# Antibody Fv substitutions against KhpA

The target is the bacterial RNA-binding protein KhpA: MKSLTEYIARSLVEHPDEVDVREYRHGGRVTLELQVAKDDMGRVIGKGGRVANAIRNLLRVTAEREGLQVTLDVIEP

The starting Fv, numbered sequentially along each chain: VH: QVQLQQWGAGLLKPSETLSLTCAVYGGSMSNGYWSWIRQPPGKGLEWIGEINYRGGTEYNPSLKSRVTMSVDTSKNQFSLKVSSVTAADTAVYFCARHGVRTADTYVWGKGTTVTVSS VL: QSVLTQPPSASGTPGQRVSISCSGSSSNAGIKGVWWYQQLPGTAPKLLIFYSKKRPSGVPDRFSGSKSGTSASLAISGLRSEDEADYYCAARGQGTNVTVFGTGTKVTVL

Computed backbone of the complex, before any changes:
């Protein structure tokens, strides 16, 4: 799930070298924390959060196939 | 700006548990990654681990079996415990905020000297 | 497994340029770059460089960083007596959130 999030975020941003994803597991729950350059925040969130929610939907499908729950946080600079 | 104040017992006997606490001032723990780093006398820096505000942790593999970090967001504090100490655990222990994208927010505590006697 | 190797010492006279290398395996020095810290005697470390070459506000521009492959470098141009300190690189380990510090370099101003 970390690698999928990194791949998508790098594809959306102007500063792919500043994309950072941290993954934490707690039992059946996985938390992903995404950092991007300040001027890339709008690209990963999108209007009304549509881009971030699309990423979350993809992660949810992947997590469900592995019996896991996932949360994605986009970390504000 | 974020400021860190750290405290804990400075003198321990072998087999005791090291316990240190770091208080965060001037910012929320939800904005950063909170770390402990140690430095034995005359030696280099050794990363111990990090914790986020939700309690997610990552530890140095060489220390993982003896290390526990915790966070108390109601007090804006995070803590370190190292069990079964030996003389090899004698060091200055620093708490720090790092691993963030904004460089102005990298802050280290002043350090706590911990000595494990014989 | 992951090790960031630095020379144990470096020296120069005032006004000279000093470079410090930081070498790792292809995995731990590669993707997100390196951080550089300065530690003056008796003090906590201070961030000098992040993401291999970005400099924080308040750090003089005579400090610069670069990266090539699995190696990174910190350069101090116009060396001054106050630059006499220990310098550490840091990076994240392969496939983890684990941070690794370099072995450290003592810079002496002659």

All structures and binding effects here are computed predictions, with no experimental measurement behind them.

## CDR-H2 and the target's strands

The first mutant combines heavy E58S in CDR-H2 with light G93L in CDR-L3, and is predicted to bind more tightly than the starting design. Heavy E58 has no lasting contact, while S58 just grazes target Y24. Light position 93 has no stable partner as either glycine or leucine. The contacts do not explain the gain, and neither substitution can be credited alone. Both are kept, making this the incumbent, the best design so far.

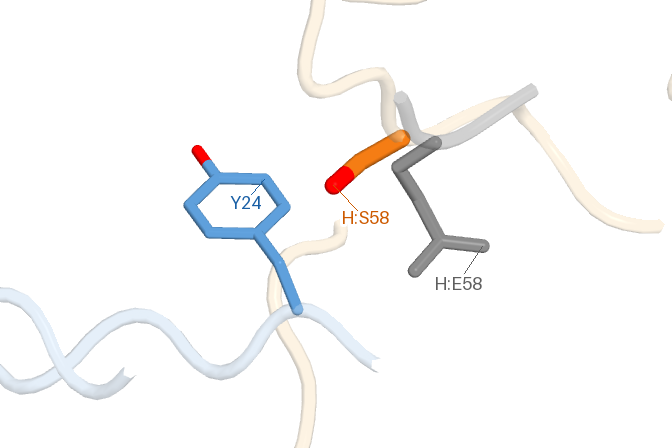
Heavy E58S near target Y24, with the old side chain gray, the new one orange and the target blue. In every panel, a dashed line is a polar contact in that particular model; the discussion ignores those that don't recur across predictions.

Heavy G56F, also in CDR-H2, is predicted to boost binding. Glycine only brushes target Y24, whereas phenylalanine rests against target Y24, H26 and T31. The aromatic ring probably covers strand surface that glycine leaves exposed. F56 joins the incumbent.

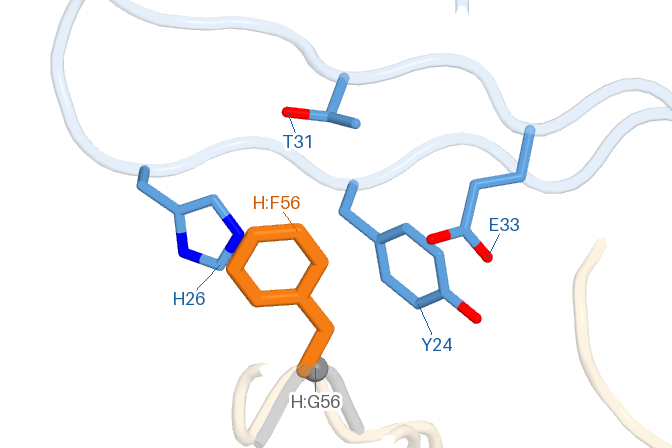
Heavy G56F with target Y24, H26, T31 and E33.

With heavy E50Q in CDR-H2, predicted affinity falls sharply. Glutamate forms a salt bridge with target R22, and glutamine instead makes hydrogen bonds to target R22 and Y24. Because the side chains are similar in size, the loss points to the negative charge, for which neutral hydrogen bonds seem a poor replacement. E50 stays.

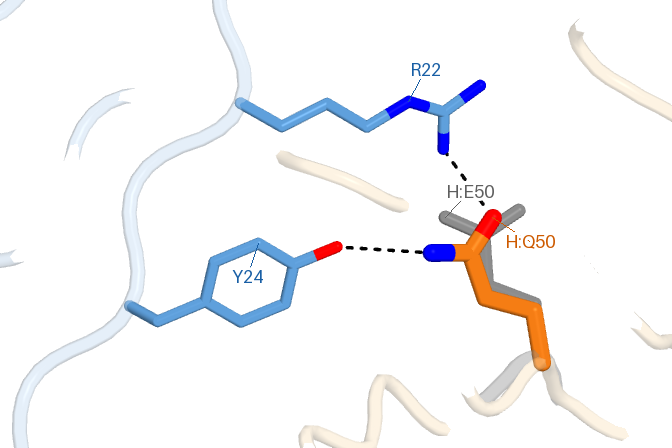
Heavy E50Q with target R22 and Y24.

Heavy R54D, in the same loop, is inferior to the incumbent by the score. Arginine pairs with target D73, while aspartate gives up that salt bridge and puts a negative charge near target E33. This acidic patch appears to prefer a positive partner, and R54 is retained.

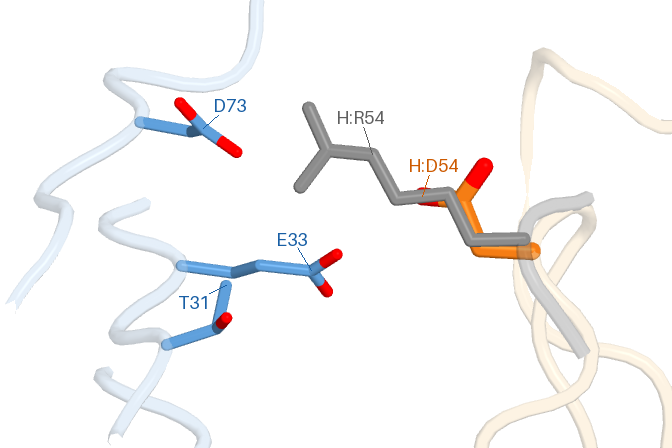
Heavy R54D with target T31, E33 and D73.

## CDR-L1, CDR-L3 and the heavy loops

A mutant carrying heavy G99D in CDR-H3, light K32D in CDR-L1 and light L93P in CDR-L3 is predicted to bind more weakly. The backbone hydrogen bond from heavy G99 to target Q35 dwindles to a glancing contact. Light position 32 trades a salt bridge with target E6 for one with target R10, and light position 93 still has no partner.

Elsewhere, heavy R101 gains contacts with target Q35, V36 and E76, but heavy Y33 loses its packing against target E33, as does light R92 against target R22. The lost backbone bond is a plausible cause, though this mutant cannot separate the three substitutions. None is kept.

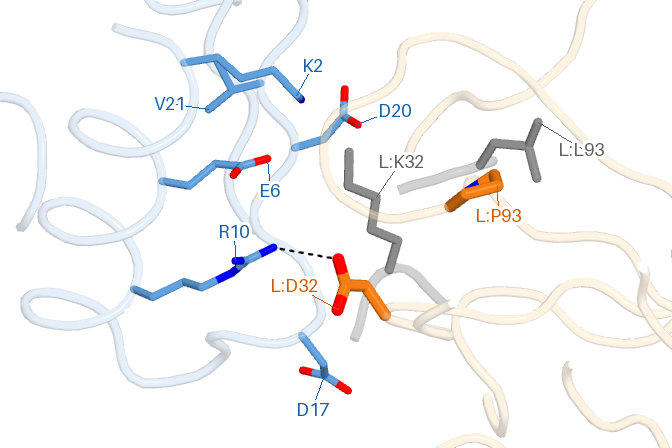
Light K32D and L93P with target K2, E6, R10, D17, D20 and V21.

Heavy N31P in CDR-H1, heavy E50R and light N97D in CDR-L3 are together predicted to diminish binding greatly. In the incumbent, heavy N31 skims target E76 and P77, heavy E50 pairs with target R22, and light N97 lies against R22 while hydrogen-bonding to the backbone of target E23. The mutant cannot be placed reliably on the target, so its contacts are unknown. An arginine facing target R22 would be expected to repel it, consistent with heavy E50Q, but the other substitutions may contribute. The incumbent stands.

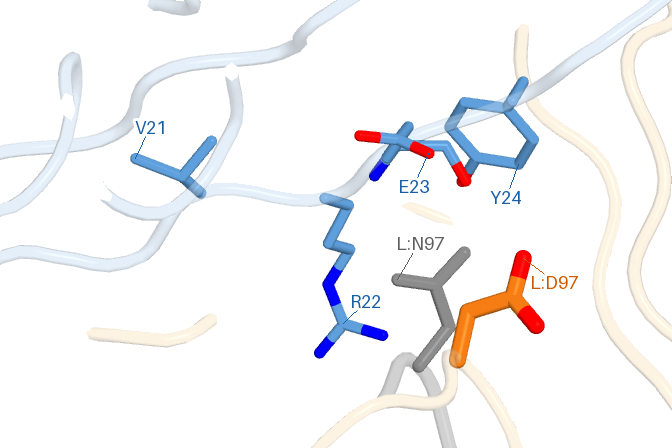
Light N97D with target V21, R22, E23 and Y24.

When light K32D and G33L in CDR-L1 are combined with light N97D, predicted affinity rises. D32 exchanges the lysine's salt bridge to target E6 for one to target R10, although it sits near the like charge of E6. L33 settles against target D20, where glycine only grazed target D17. D97 preserves the asparagine's contacts with target R22 and E23 and adds a salt bridge to target K2. Around target R22, heavy E50 gains packing and heavy G99 a backbone hydrogen bond, while light R92 loses packing.

The two aspartates plausibly suit the basic helix residues K2 and R10, but no single substitution is isolated. Each aspartate also appears in an earlier, weaker mutant, so a combination's result need not apply to its parts. All three substitutions are carried forward.

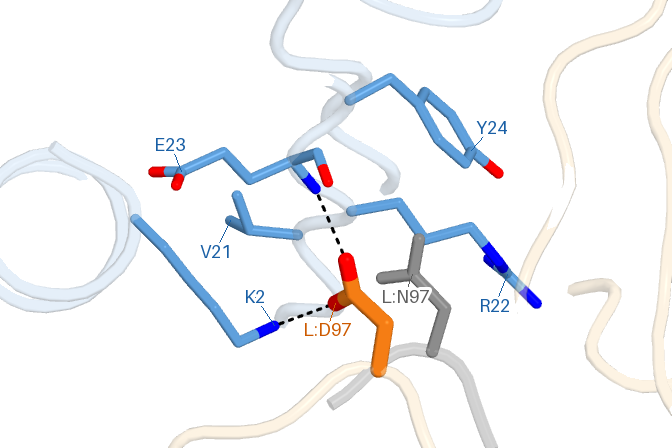
Light N97D with target K2, V21, R22, E23 and Y24.

## Heavy position 52 and target E33

Heavy N52G in CDR-H2 is far inferior by the score. Asparagine hydrogen-bonds to target E33, and glycine keeps no regular contact. The missing bond probably matters, and glycine may also loosen the loop. The substitution is dropped.

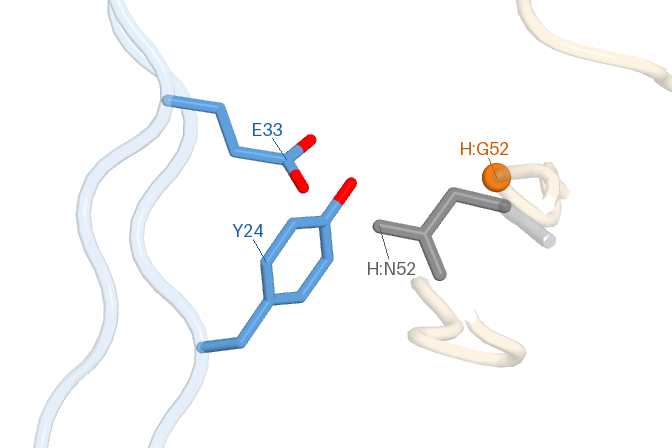
Heavy N52G with target Y24 and E33.

The heavy N52H mutant is predicted to bind much more weakly than the incumbent. Histidine still hydrogen-bonds to target E33 and adds packing against it and target Y24, while heavy V100 comes to rest on target Q35. However, heavy Y33 and E50 lose their packing against target E33 and R22, respectively, and heavy R54 loses its salt bridge to target D73. The larger ring seems to disturb its neighbours. Taken with the glycine result, this suggests a need for a compact hydrogen-bond donor, and heavy N52 stays.

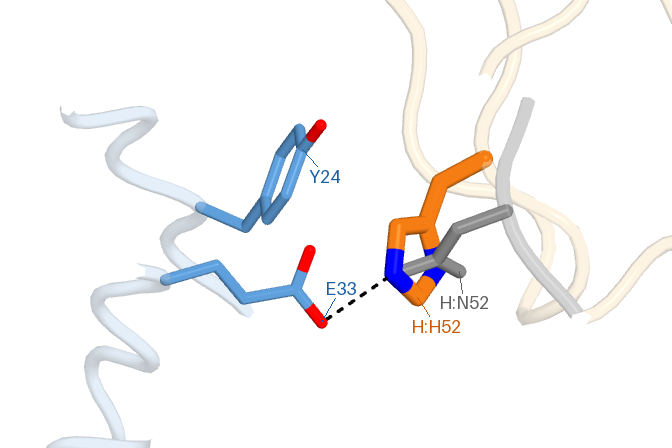
Heavy N52H with target Y24 and E33.

## CDR-L2 and target D17

Light S52N in CDR-L2 is superior by the score. Serine has no persistent contact, whereas asparagine lies against the target loop residue D17 and hydrogen-bonds to it. Neighbouring light Y51 also gains packing against target D20. The longer amide probably reaches a carboxylate that serine cannot. Light N52 enters the incumbent.

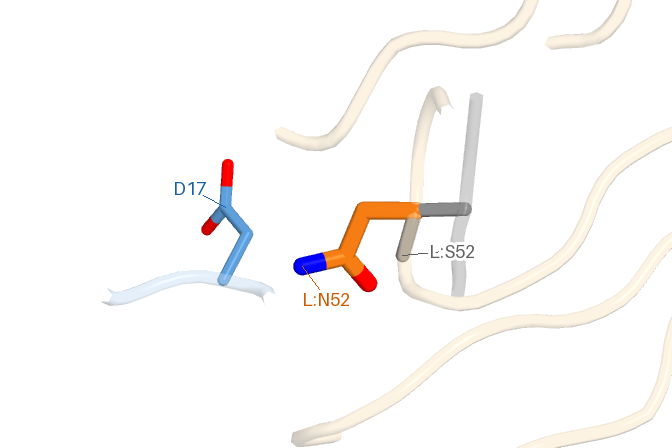
Light S52N with target D17.

Light N52M is predicted to diminish binding. Methionine still touches target D17 but cannot donate the hydrogen bond, and light Y51 loses both its hydrogen bond and its packing with target D20. Nonpolar contact alone appears insufficient at this acidic site, so the asparagine remains.

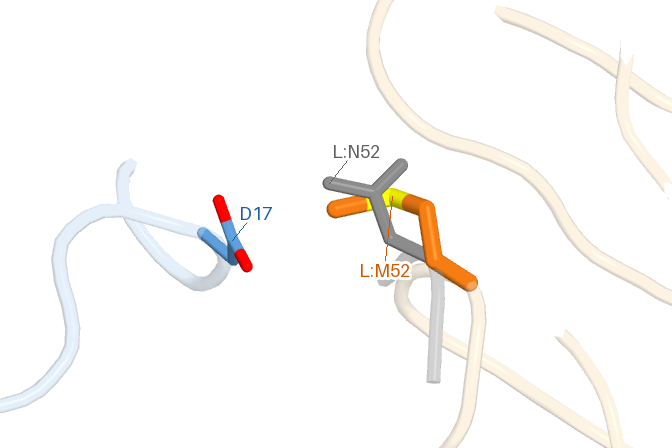
Light N52M with target D17.

## The surface around target D17, R22 and Q35

Predicted affinity falls steeply with heavy G99E in CDR-H3. The incumbent's glycine makes backbone hydrogen bonds to target R22 and Q35, while the mutant yields no dependable bound arrangement. A backbone lying this close may leave little room for a side chain, even one whose charge complements R22. G99 is kept.

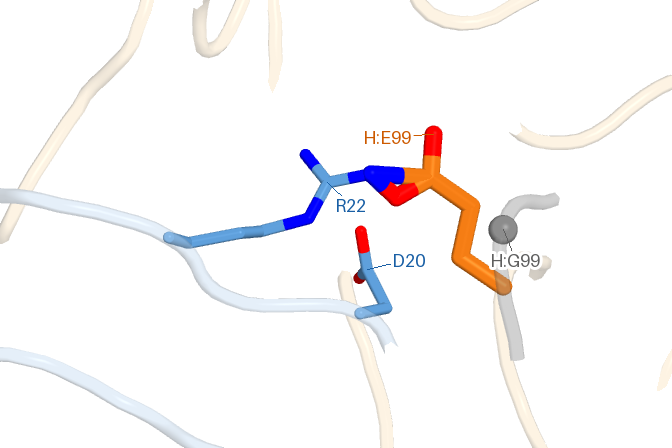
Heavy G99E with target D20 and R22.

Pairing heavy Y33V in CDR-H1 with light Y51G in CDR-L2 gives a mutant that is far inferior by the score. Heavy Y33 rests against target R22 and Q35 and hydrogen-bonds to target E33. Light Y51 covers target E18 and D20 and hydrogen-bonds to target D20 and Q35. The mutant's placement is uncertain, but neither replacement offers a ring or a hydroxyl, which likely explains the loss. The cost cannot be divided between the two positions, and both tyrosines stay.

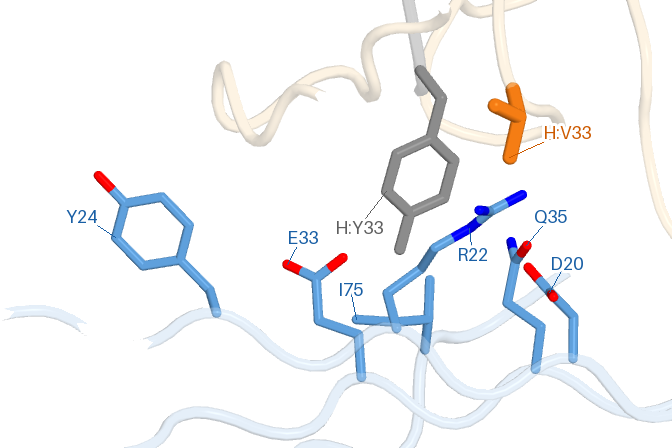
Heavy Y33V with target D20, R22, Y24, E33, Q35 and I75.

Heavy G99K is predicted to diminish binding severely. No trustworthy complex emerges to show what becomes of the glycine's backbone bonds to target R22 and Q35. Lysine and glutamate both fare badly, and aspartate is part of a weaker combination, so size or backbone shape is a likelier constraint than charge. The incumbent is unchanged.

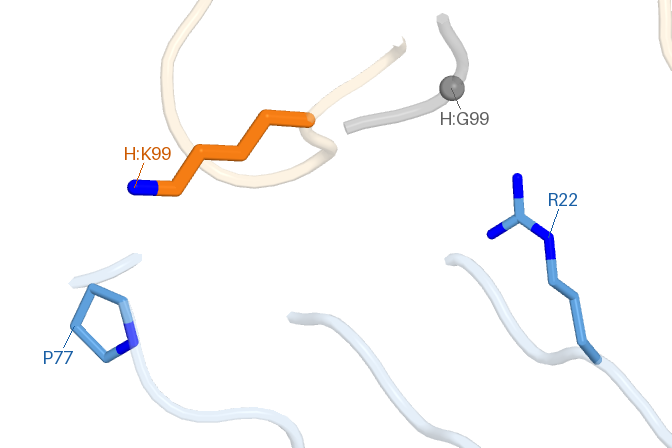
Heavy G99K, laid onto the earlier design's pose, with target R22 and P77.

With light N52H in CDR-L2, the Fv is predicted to bind far more weakly. Histidine keeps the packing against target D17 but not the hydrogen bond. Heavy V100 gains contact with target Q35, yet light Y51 loses its hydrogen bond to target D20, and heavy G99 loses its backbone bonds to target R22 and Q35. The ring may shift the fit of both chains. As with methionine, a larger residue fails to reproduce the amide's bond, and light N52 is retained.

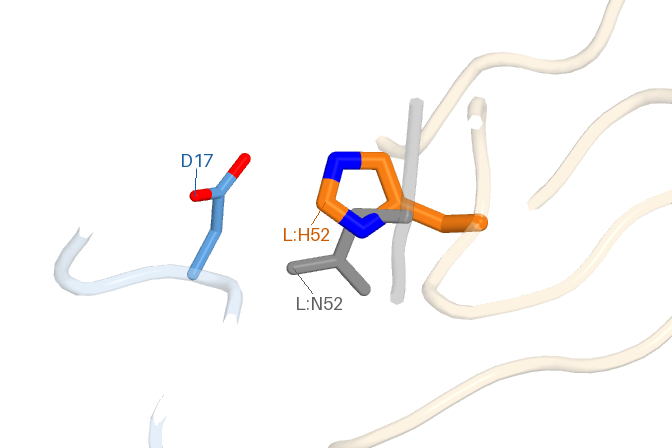
Light N52H with target D17.

For light D97K in CDR-L3, predicted affinity falls a long way. Aspartate forms a salt bridge with target K2, lies against target R22 and hydrogen-bonds to the backbone of target E23. The mutant has no reliable modelled position, but repulsion from K2 and R22 is a reasonable inference at a site that accepts both asparagine and aspartate. D97 stays.

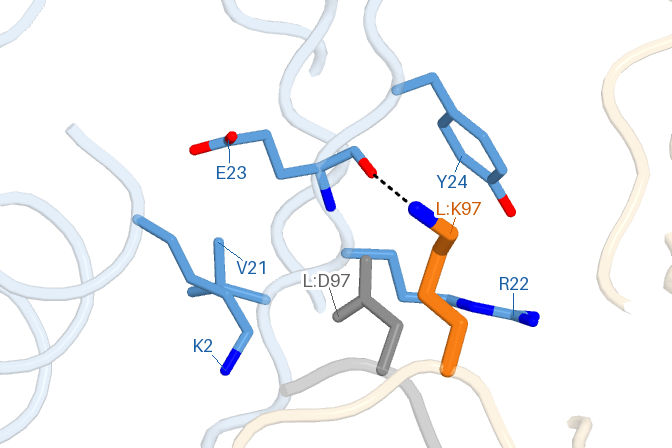
Light D97K with target K2, V21, R22, E23 and Y24.

## The whole interface

The best design overall carries heavy G56F and E58S with light K32D, G33L, S52N, G93L and N97D. It is far superior to the start by the score, and its interface is predicted with confidence.

Its sequence: VH: QVQLQQWGAGLLKPSETLSLTCAVYGGSMSNGYWSWIRQPPGKGLEWIGEINYRGFTSYNPSLKSRVTMSVDTSKNQFSLKVSSVTAADTAVYFCARHGVRTADTYVWGKGTTVTVSS VL: QSVLTQPPSASGTPGQRVSISCSGSSSNAGIDLVWWYQQLPGTAPKLLIFYNKKRPSGVPDRFSGSKSGTSASLAISGLRSEDEADYYCAARLQGTDVTVFGTGTKVTVL

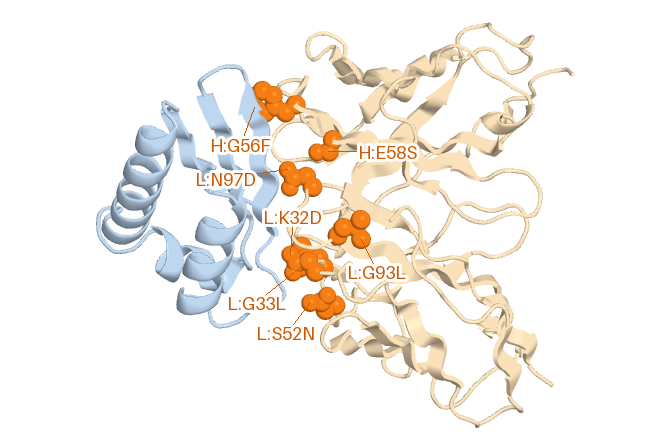
The final complex, with the target pale blue, the binder pale orange and side chains that differ from the start as orange spheres.

On the heavy chain, the predictions favor an acid at position 50 facing target R22, a base at 54 facing target E33 and D73, and a compact amide at 52 for target E33. They also favor an aromatic ring at 56 over target Y24, H26 and T31, and glycine at 99, whose backbone meets target R22 and Q35.

On the light chain, they favor asparagine at 52 for target D17. Aspartates at light 32 and 97, facing target R10 and K2, are supported as a group with leucine at light 33 against target D20. The tyrosines at heavy 33 and light 51 are likewise supported only as a pair.

The predictions argue against removing the charge at heavy 50, reversing it at heavy 54 or light 97, and placing a charged side chain at heavy 99. They also disfavor glycine at heavy 52 and bulkier replacements at position 52 of either chain, where a residue can keep touching the target while its neighbours lose their contacts.